The antibody Fv in this document covers a mixed surface of the IS110 family transposase from Coxiella burnetii. Helices, a strand and loops present nonpolar side chains, charged groups and exposed backbone.

Target sequence: MDPPLKDGVIMRQHRISIFKKRRRSMKDIKILGVDIAKDVFQLCGIDEWGEVIYTRRVKRAQYVSTVASLKVGCVVMEACGGANHWYRTFMGMGIPTQLISPQHVKPYVKSNKNDRNDAQAIAEAASRASMRF

Starting heavy and light chains: VH: EVQLVQSGAEVKKPGSSVKVSCKASGGSISNSVISWVRQAPGQGLEWMGGIAPIEGITNYAQKFQGRVTITADESTSTAYMELSSLRSEDTAVYYCARHSFNRTDGSGGDASWGQGTLVTVSS VL: NFMLTQPHSVSESPGKTVTISCTRSSGNIGLLSVYWYQQRPGSAPTTVIYRDDERPSGVPDRFSGSIDSSSNSASLTISGLKTEDEADYYCQSVEHGSLRFVFGGGTKLTVL

Structure prediction before any mutation:
């Protein structure tokens, strides 16, 4: 994933060293999908292979500290009124964050929905969007 | 760089309380966790509890629940730890440590330690 | 609710390399940051590694950190050992979803 590709820059860009051989012995959350709610947020982290490796529900008051303690490549939330606050907070801390349109998430929502499924749908949608470069 | 300066050593009698302060300079405590960690003579580091001032959350180790109170005053960039009902086995050096949430400019989650405060509990 | 296990002591000669392990008893060590602290006798701890493998300003690059997910462990590696590296070393991590910190028992490094 990391050596520079001849035909292009991967979305997270051309810092080089990207390169490099893949980090075989580590499993990091590549994308943390978060379903923002009024009081309790659902978190779903997927690795570079798209496998869910982390799930948790956290209270609003613990959201920032929970995310800050996790090793995440990017936090993704649906674009909605409350999400802009969290976007600015994390970006100000140097935690990469993206907002994704609800329309782009909708195709990934499973029929037997729950808060965990919604966070997973957000992570999956973000994974597919990052591949369109 | 943020520096943490703690209040001075104290000698206390059993059954009393102690309150140790930890003042941050060169930065804010708002986007960080301030932890209190103690070390009895010849022993390892023991986490007592911590506070995240921006969220207003405290957590205490089960061993100290009910005896420890951790607070923070963001206006003075100072955290406090109060330990009550002191016993001789509470004799230790008490440290504060700051873990930043910020990942920018080489301070990306770095941790700073105070110099330590010796608390001696004797009759 | 987990423990971090470190060897009680390690020793090695100046100029050589030593690795100190830190094994997490439950939960995936790779999801949460691991910190490494150096403590010389009579002094406060100082951070030598944060977020698994990052060095604070002023810490020489002969200190490095790594994670091995298969053994659920973190390692601190010190190359080019110097006598000044003789100290106690502690690893630290957190319970997921909380601010509850856990320290390893500490490792005494002796440089012969």
């Amino acid at each position: 994933m990391d050596p520079p590709l001849k035909d292009g820059v991967i979305m997270r860009q051309h810092r080089i060293s990207i390169f490099k051989k893949r980090r075989r012995s580590m499993k990091d959350i590549k994308i943390l999908g978060v379903d923002i709610a009024k009081d309790v947020f659902q978190l779903c982290g997927i690795d570079e292979w798209g496998e869910v490796i982390y799930t948790r529900r956290v209270k609003r008051a613990q959201y920032v500290s929970t995310v800050a303690s996790l090793k995440v490549g990017c936090v993704v939330m649906e674009a909605c009124g409350g999400a802009n606050h969290w976007y600015r907070t994390f970006m100000g801390m140097g935690i990469p964050t993206q907002l994704i349109s609800p329309q782009h998430v909708k195709p990934y929502v499973k029929s037997n929905k729950n808060d965990r499924n919604d966070a997973q749908a957000i992570a999956e949608a973000a994974s597919r969007a990052s591949m369109r470069f | 760089e943020v520096q943490l300066v703690q209040s001075g050593a104290e000698v206390k009698k059993p059954g009393s309380s102690v309150k140790v302060s930890c003042k941050a300079s060169g930065g804010s405590i708002s986007n960080s966790v301030i932890s209190w960690v103690r070390q009895a003579p010849g022993q390892g580091l023991e986490w007592m509890g911590g506070i995240a001032p921006i969220e207003g959350i405290t957590n205490y180790a089960q061993k100290f629940q009910g005896r420890v109170t951790i607070t923070a005053d963001e206006s003075t960039s100072t955290a406090y730890m109060e330990l009550s009902s002191l016993r001789s086995e509470d004799t230790a050096v008490y440290y504060c440590a700051r873990h930043s949430f910020n990942r920018t400019d080489g301070s990306g989650g770095d941790a700073s330690w105070g110099q330590g405060t010796l608390v001696t509990v004797s009759s | 609710n987990f423990m971090l296990t470190q060897p009680h002591s390690v020793s090695e000669s100046p100029g050589k390399t030593v690795t100190i392990s830190c094994t997490r008893s439950s939960g995936n060590i790779g999801l949460l940051s691991v910190y490494w602290y150096q403590q010389r006798p009579g002094s406060a701890p100082t951070t030598v590694i944060y977020r698994d493998d990052e060095r604070p300003s002023g810490v020489p690059d002969r200190f490095s950190g790594s994670i091995d997910s298969s053994s659920n462990s973190a390692s601190l590696t010190i190359s080019g050992l110097k006598t000044e590296d003789e100290a106690d070393y502690y690893c630290q991590s957190v319970e997921h979803g909380s601010l509850r910190f856990v320290f390893g028992g500490g490792t005494k490094l002796t440089v012969l």

Numbering is sequential along each chain and follows no antibody scheme. All structures and binding outcomes here are computed predictions, not measurements. Each round makes its substitutions in the best design so far and is compared with that design.

## Round 1

Does heavy N102Y + light S33D sacrifice binding strength? Yes, predicted strength is sacrificed, and the starting design stays.

In CDR-H3, heavy N102 only grazes target G92 and M93, whereas tyrosine hydrogen-bonds to the G92 backbone and rests against M93. In CDR-L1, light D33 meets target K71 more fully than serine does. These added contacts do not explain the decline.

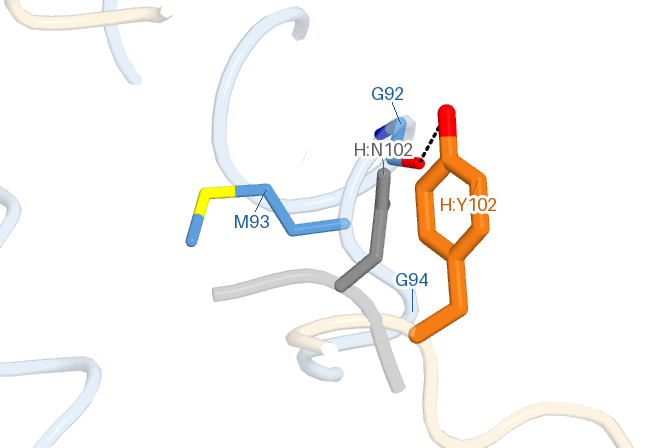
Heavy N102Y, with the old side chain gray, the new one orange, and target G92, M93 and G94 blue. Each close-up shows one of several predicted models, with close polar atoms joined by dashes; the text counts only contacts that most of the models share.

## Round 2

Does heavy N102H + light L99N help or hurt? It hurts predicted binding badly and is dropped.

The variant cannot be placed reliably on the target, so its contacts are unknown. Light L99, in CDR-L3, lies against target S65 beforehand. A polar replacement may suit that spot poorly, but the histidine could also be responsible.

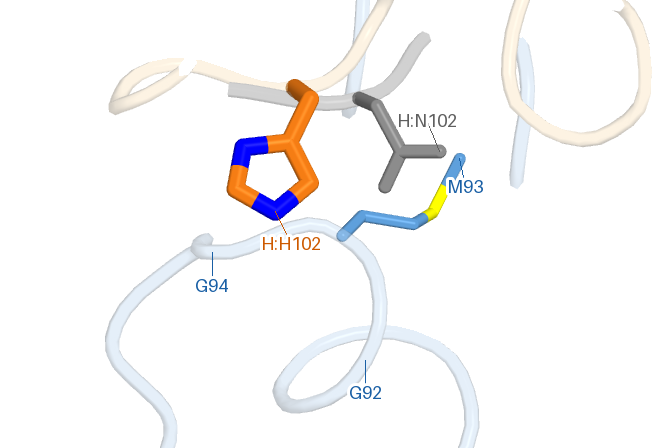
Heavy N102H beside target G92, M93 and G94.

## Round 3

Does light D52E + light H96W reduce affinity for the target? Yes, predicted affinity seems to fall sharply, and neither is kept.

Light D52, in CDR-L2, forms a salt bridge with target K71, while light H96, in CDR-L3, touches target Y54 and hydrogen-bonds to R56. A longer acid or bulkier ring might disturb these contacts, but there is no dependable structure to check.

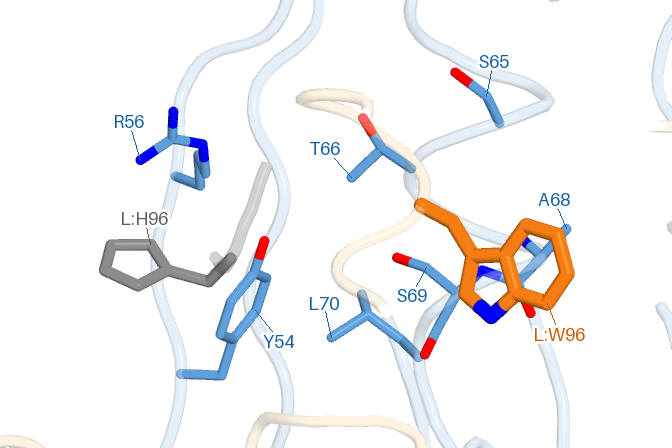
Light H96W, laid onto the earlier pose, near target Y54, R56 and S69.

## Round 4

Does heavy E55Y + heavy R103V improve recognition of the target? No, predicted recognition is about the same, so the starting design stays.

In CDR-H2, heavy position 55 trades hydrogen bonds to target V64 and S65 for ring contacts with V64, T89 and M93. Heavy V103 touches target P96 but lacks the arginine's bonds to the target backbone at L70 and M93. Gains and losses may cancel.

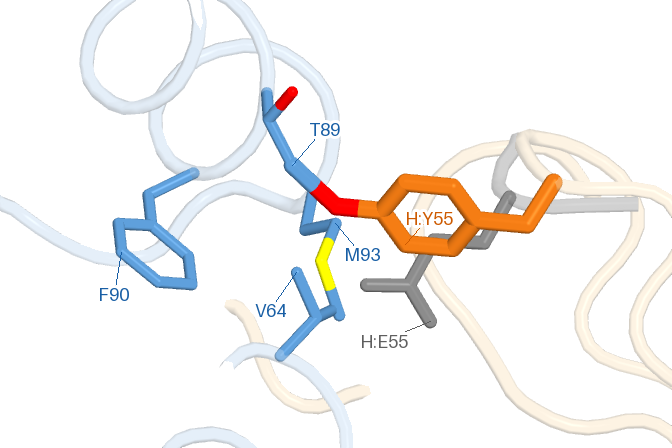
Heavy E55Y near target V64, T89 and M93, with the old binder laid onto the new pose.

## Round 5

Would light V94T + light L99Q make the binder better? Probably not; it looks far worse in the prediction and is set aside.

Light position 94 loses its faint contact with target S69, and the binder shifts even as light Q99 gains a hydrogen bond to the target S65 backbone. Both substitutions add polarity to CDR-L3, which may need nonpolar residues here to sit well.

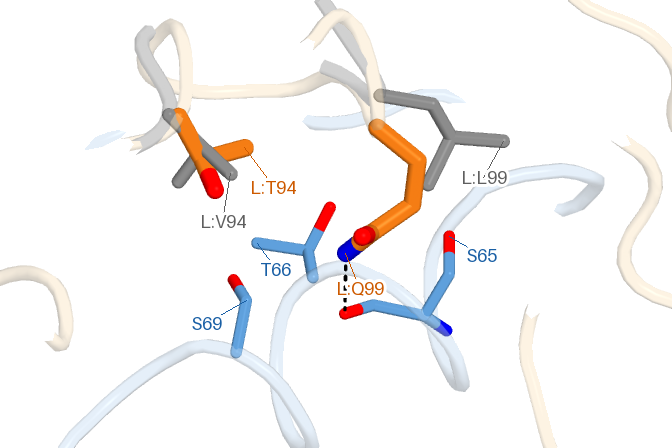
Light V94T + light L99Q with target S65, T66 and S69.

## Round 6

Is heavy R103V + light G97Y better, worse or the same as the best design so far? Far worse in predicted binding, so it is dropped.

No reliable pose emerges. Light G97 originally skims target R56, Q62 and T66, where a large ring may not fit. Heavy R103V is tolerated in round 4 with a different partner, so suspicion leans toward the tyrosine.

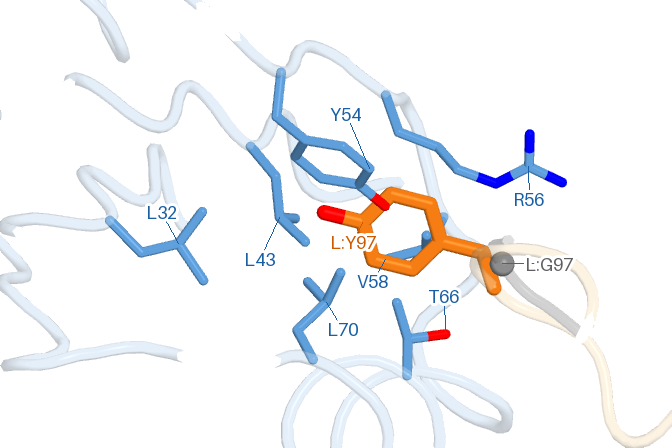
Light G97Y, laid onto the earlier pose, near target Y54, R56 and T66.

## Round 7

Does heavy E55Q + heavy N102L sacrifice binding strength? No, predicted strength improves, and both carry forward.

Heavy Q55 gives up the glutamate's hydrogen bonds and lies against target V64 and M93. Heavy L102 only brushes target G94, while the light G97 backbone gains a hydrogen bond to target S69. Removing a charge beside nonpolar residues plausibly helps, though neither substitution is tested alone.

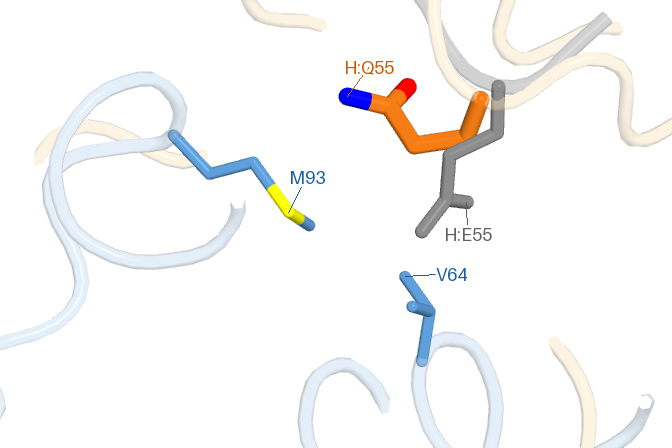
Heavy E55Q near target V64 and M93, with the old binder laid onto the new pose.

## Round 8

Does heavy L102N + light H96E help or hurt? It helps predicted binding and gives the new best design so far.

Light E96 keeps the histidine's contacts with target Y54 and R56 and adds a salt bridge to R56, a likely benefit. The restored heavy N102 bonds backbone to backbone with target M93 and touches G94, which may also contribute. The gain over the start therefore does not require leucine there.

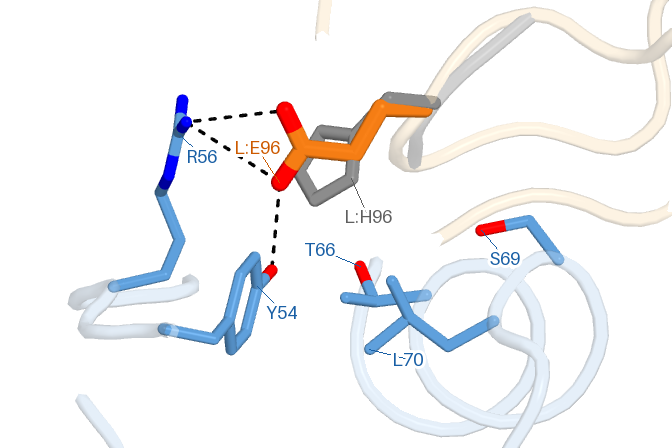
Light H96E with target Y54, R56 and S69.

## Round 9

Does light G97F + light S98T reduce affinity? Yes, computed affinity seems to drop steeply, and the round 8 design stays.

Light F97 reaches target R56, V58 and Q62 but loses the glycine's backbone hydrogen bond to target S69. Light T98 makes no lasting contact. Together with round 6, this suggests that an aromatic ring suits this part of CDR-L3 poorly.

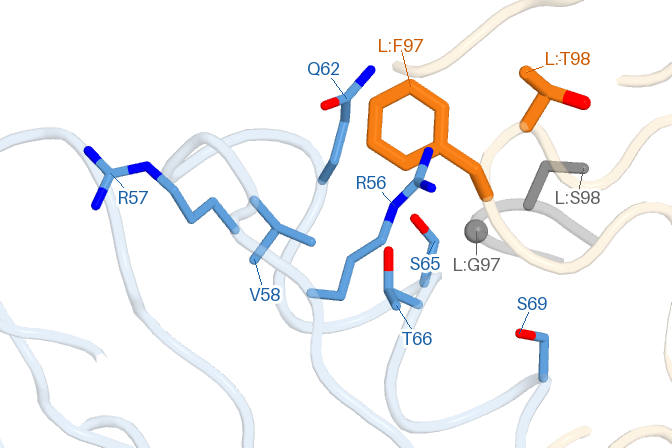
Light G97F + light S98T with target R56, V58, Q62 and S69.

## Round 10

Does heavy R103I + light D52E improve recognition? No, modelled recognition worsens greatly, and neither is kept.

Heavy R103 hydrogen-bonds to the target backbone at A68, L70, V72 and G94, whereas isoleucine merely leans on target P96. Light E52 retains the salt bridge with target K71. The lost bonds are the more visible explanation, but light D52E also accompanies the large loss in round 3.

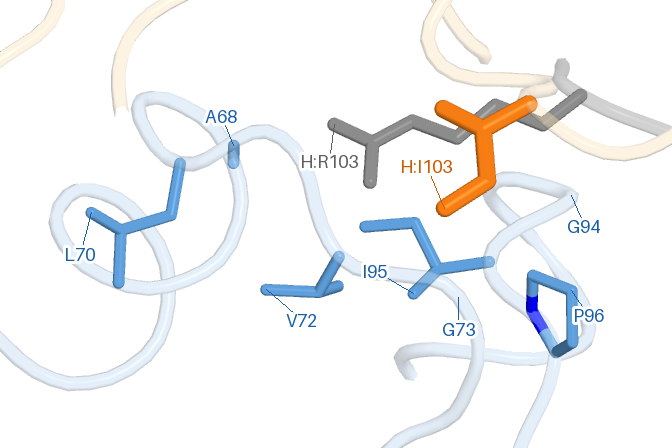
Heavy R103I with target A68, L70, V72, G94 and P96.

## Round 11

Would heavy Q55M + light D52W make the binder better? Probably not; its predicted binding looks worse, and it is dropped.

Heavy M55 keeps target V64 and M93 within reach and adds S65 and A68. Light W52 still touches target K71 but cannot pair with its charge. The missing salt bridge may outweigh the wider packing.

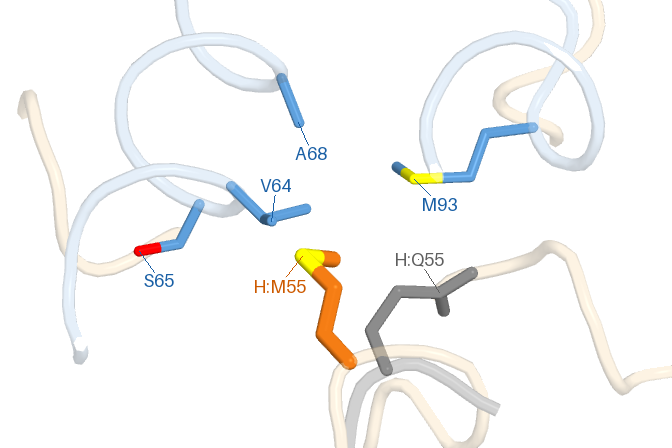
Heavy Q55M with target V64, S65, A68 and M93.

## Round 12

Is light L31Y + light E96W better, worse or the same for binding? It is predicted to be far worse, so the round 8 design stays.

Beforehand, light L31 sits against target I29 and Y54, and light E96 pairs with target R56. The variant's placement is too uncertain to read, but tryptophan cannot supply that salt bridge, and two larger rings may crowd the strand.

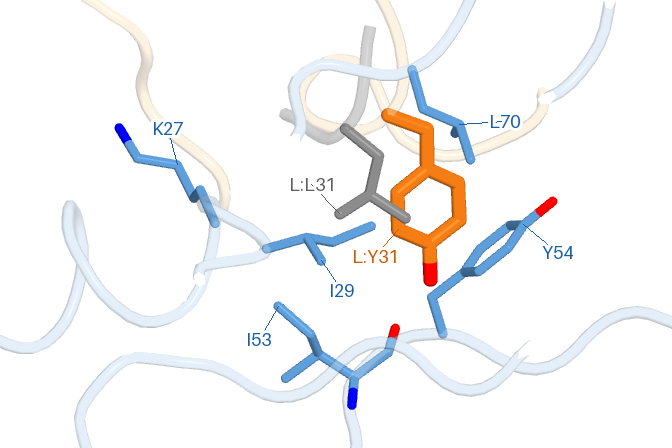
Light L31Y, laid onto the earlier pose, near target I29, Y54 and L70.

## Round 13

Does heavy Q55P + light N28D sacrifice binding strength? No, computed strength improves, and both carry forward.

Heavy P55 nestles against target V64, T89 and M93, and its neighbours heavy I54 and I57 gain contacts on the same patch. Light position 28, previously without a lasting contact, now forms a salt bridge with target K27. Either change could account for the gain, which comes despite heavy R103 losing bonds to the target backbone.

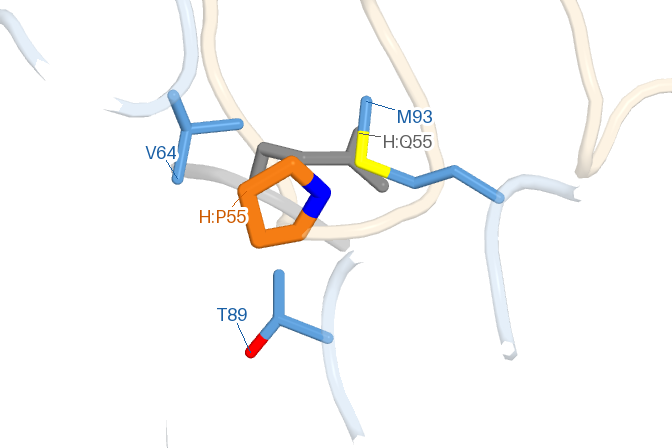
Heavy Q55P with target V64, T89 and M93.

## Round 14

Does heavy T104Y + light S33D help or hurt? It hurts predicted binding, and the round 13 design stays.

Heavy T104 hardly reaches target G73, while tyrosine spreads over target M91, G94 and P96. Light position 33 remains at the fringe of target K71. The binder shifts, parting heavy I57 from target V64 and heavy F101 from target I95, so the new contacts may come at the expense of established ones.

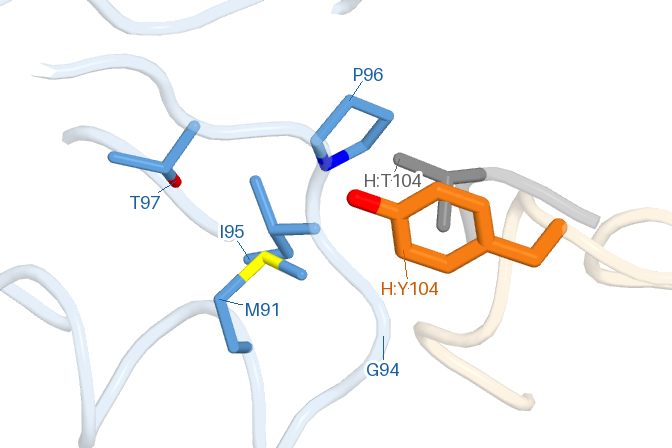
Heavy T104Y near target M91, G94 and P96, with the old binder laid onto the new pose.

## Round 15

Does heavy P55D + light E96Y reduce affinity? Yes, predicted affinity seems to decrease greatly, and neither is kept.

Heavy D55 retains only a glancing contact with target V64. Light Y96 touches target Y54 but loses both the hydrogen bond to it and the salt bridge to R56. Putting a charge by the nonpolar patch and removing one from beside the arginine may both be costly.

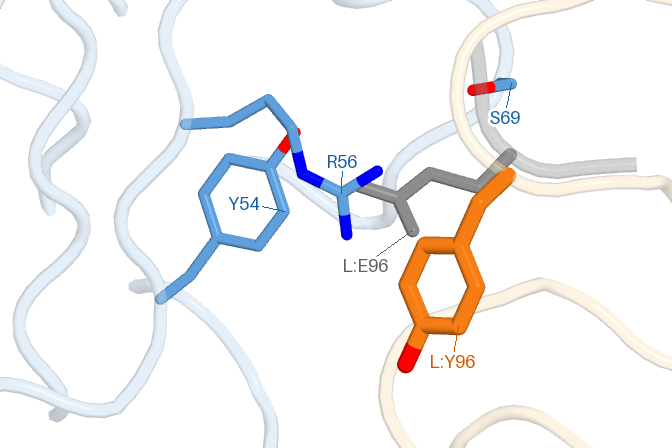
Light E96Y with target Y54, R56 and S69.

## Round 16

Does light G30I + light S98Y improve recognition? No, predicted recognition worsens, and the pair is dropped.

Light I30 rests on target K27 but lacks the glycine's backbone hydrogen bond to it, and the salt bridge from light D28 disappears too. Light Y98 gains contact with target Q62, apparently too little to compensate.

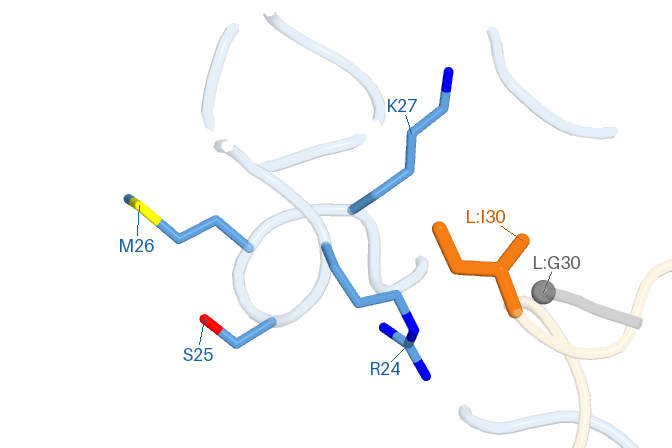
Light G30I with target R24, S25, M26 and K27.

## Round 17

Would heavy F101K + heavy R103T make the binder better? Probably not; it looks worse in the prediction and is not kept.

Heavy F101 covers target A68, M93 and I95. Lysine hydrogen-bonds to the target A68 backbone and still touches I95, but loses M93 and brings charge to a surface that probably prefers the ring. Heavy R103 has only faint contacts to lose at this stage.

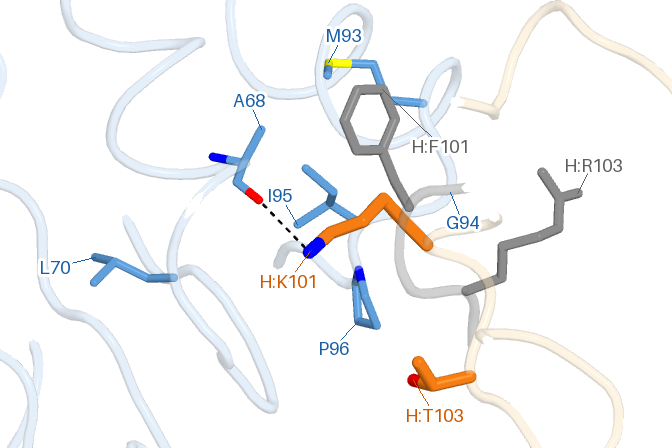
Heavy F101K + heavy R103T with target A68, M93, I95 and P96.

## The design and its target

The best design overall comes from round 13. It differs from the start by heavy E55P + light N28D + light H96E, is predicted to bind far better, and has a confidently modelled interface.

Final heavy and light chains: VH: EVQLVQSGAEVKKPGSSVKVSCKASGGSISNSVISWVRQAPGQGLEWMGGIAPIPGITNYAQKFQGRVTITADESTSTAYMELSSLRSEDTAVYYCARHSFNRTDGSGGDASWGQGTLVTVSS VL: NFMLTQPHSVSESPGKTVTISCTRSSGDIGLLSVYWYQQRPGSAPTTVIYRDDERPSGVPDRFSGSIDSSSNSASLTISGLKTEDEADYYCQSVEEGSLRFVFGGGTKLTVL

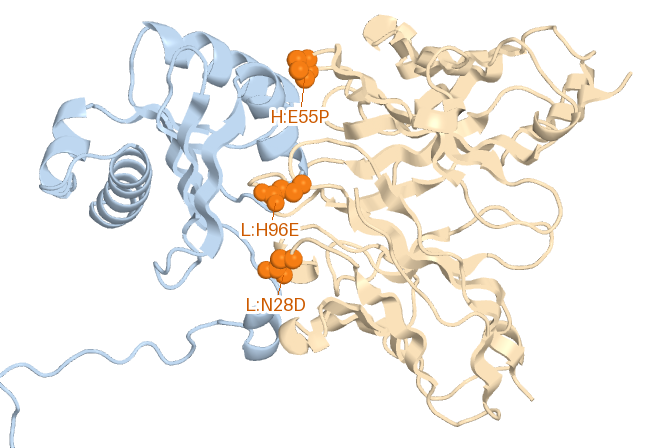
The whole final complex, with the target pale blue, the binder pale orange, and side chains that differ from the start as orange spheres.

Because substitutions come in pairs, preferences at single positions are inferences. On the heavy chain, the predictions favor nonpolar cover for the patch around target V64, A68, M93 and I95. Proline at heavy 55, flanked by heavy I54 and I57, provides it together with the ring of heavy F101.

On the light chain, they favor acids facing basic residues: light D28 with target K27, light D52 with target K71, and light E96 with target R56. Light L31, L32 and L99 supply packing around target S69 and L70, while glycines at light 30 and 97 hydrogen-bond through their backbones.

The predictions disfavor variants with charge at heavy 55 or 101, large aromatics at light 52, 96 or 97, bulk at light 30, aspartate at light 33, or polar amides at light 99. They favor keeping the nonpolar cover and salt bridges intact over reaching for extra contacts with larger side chains.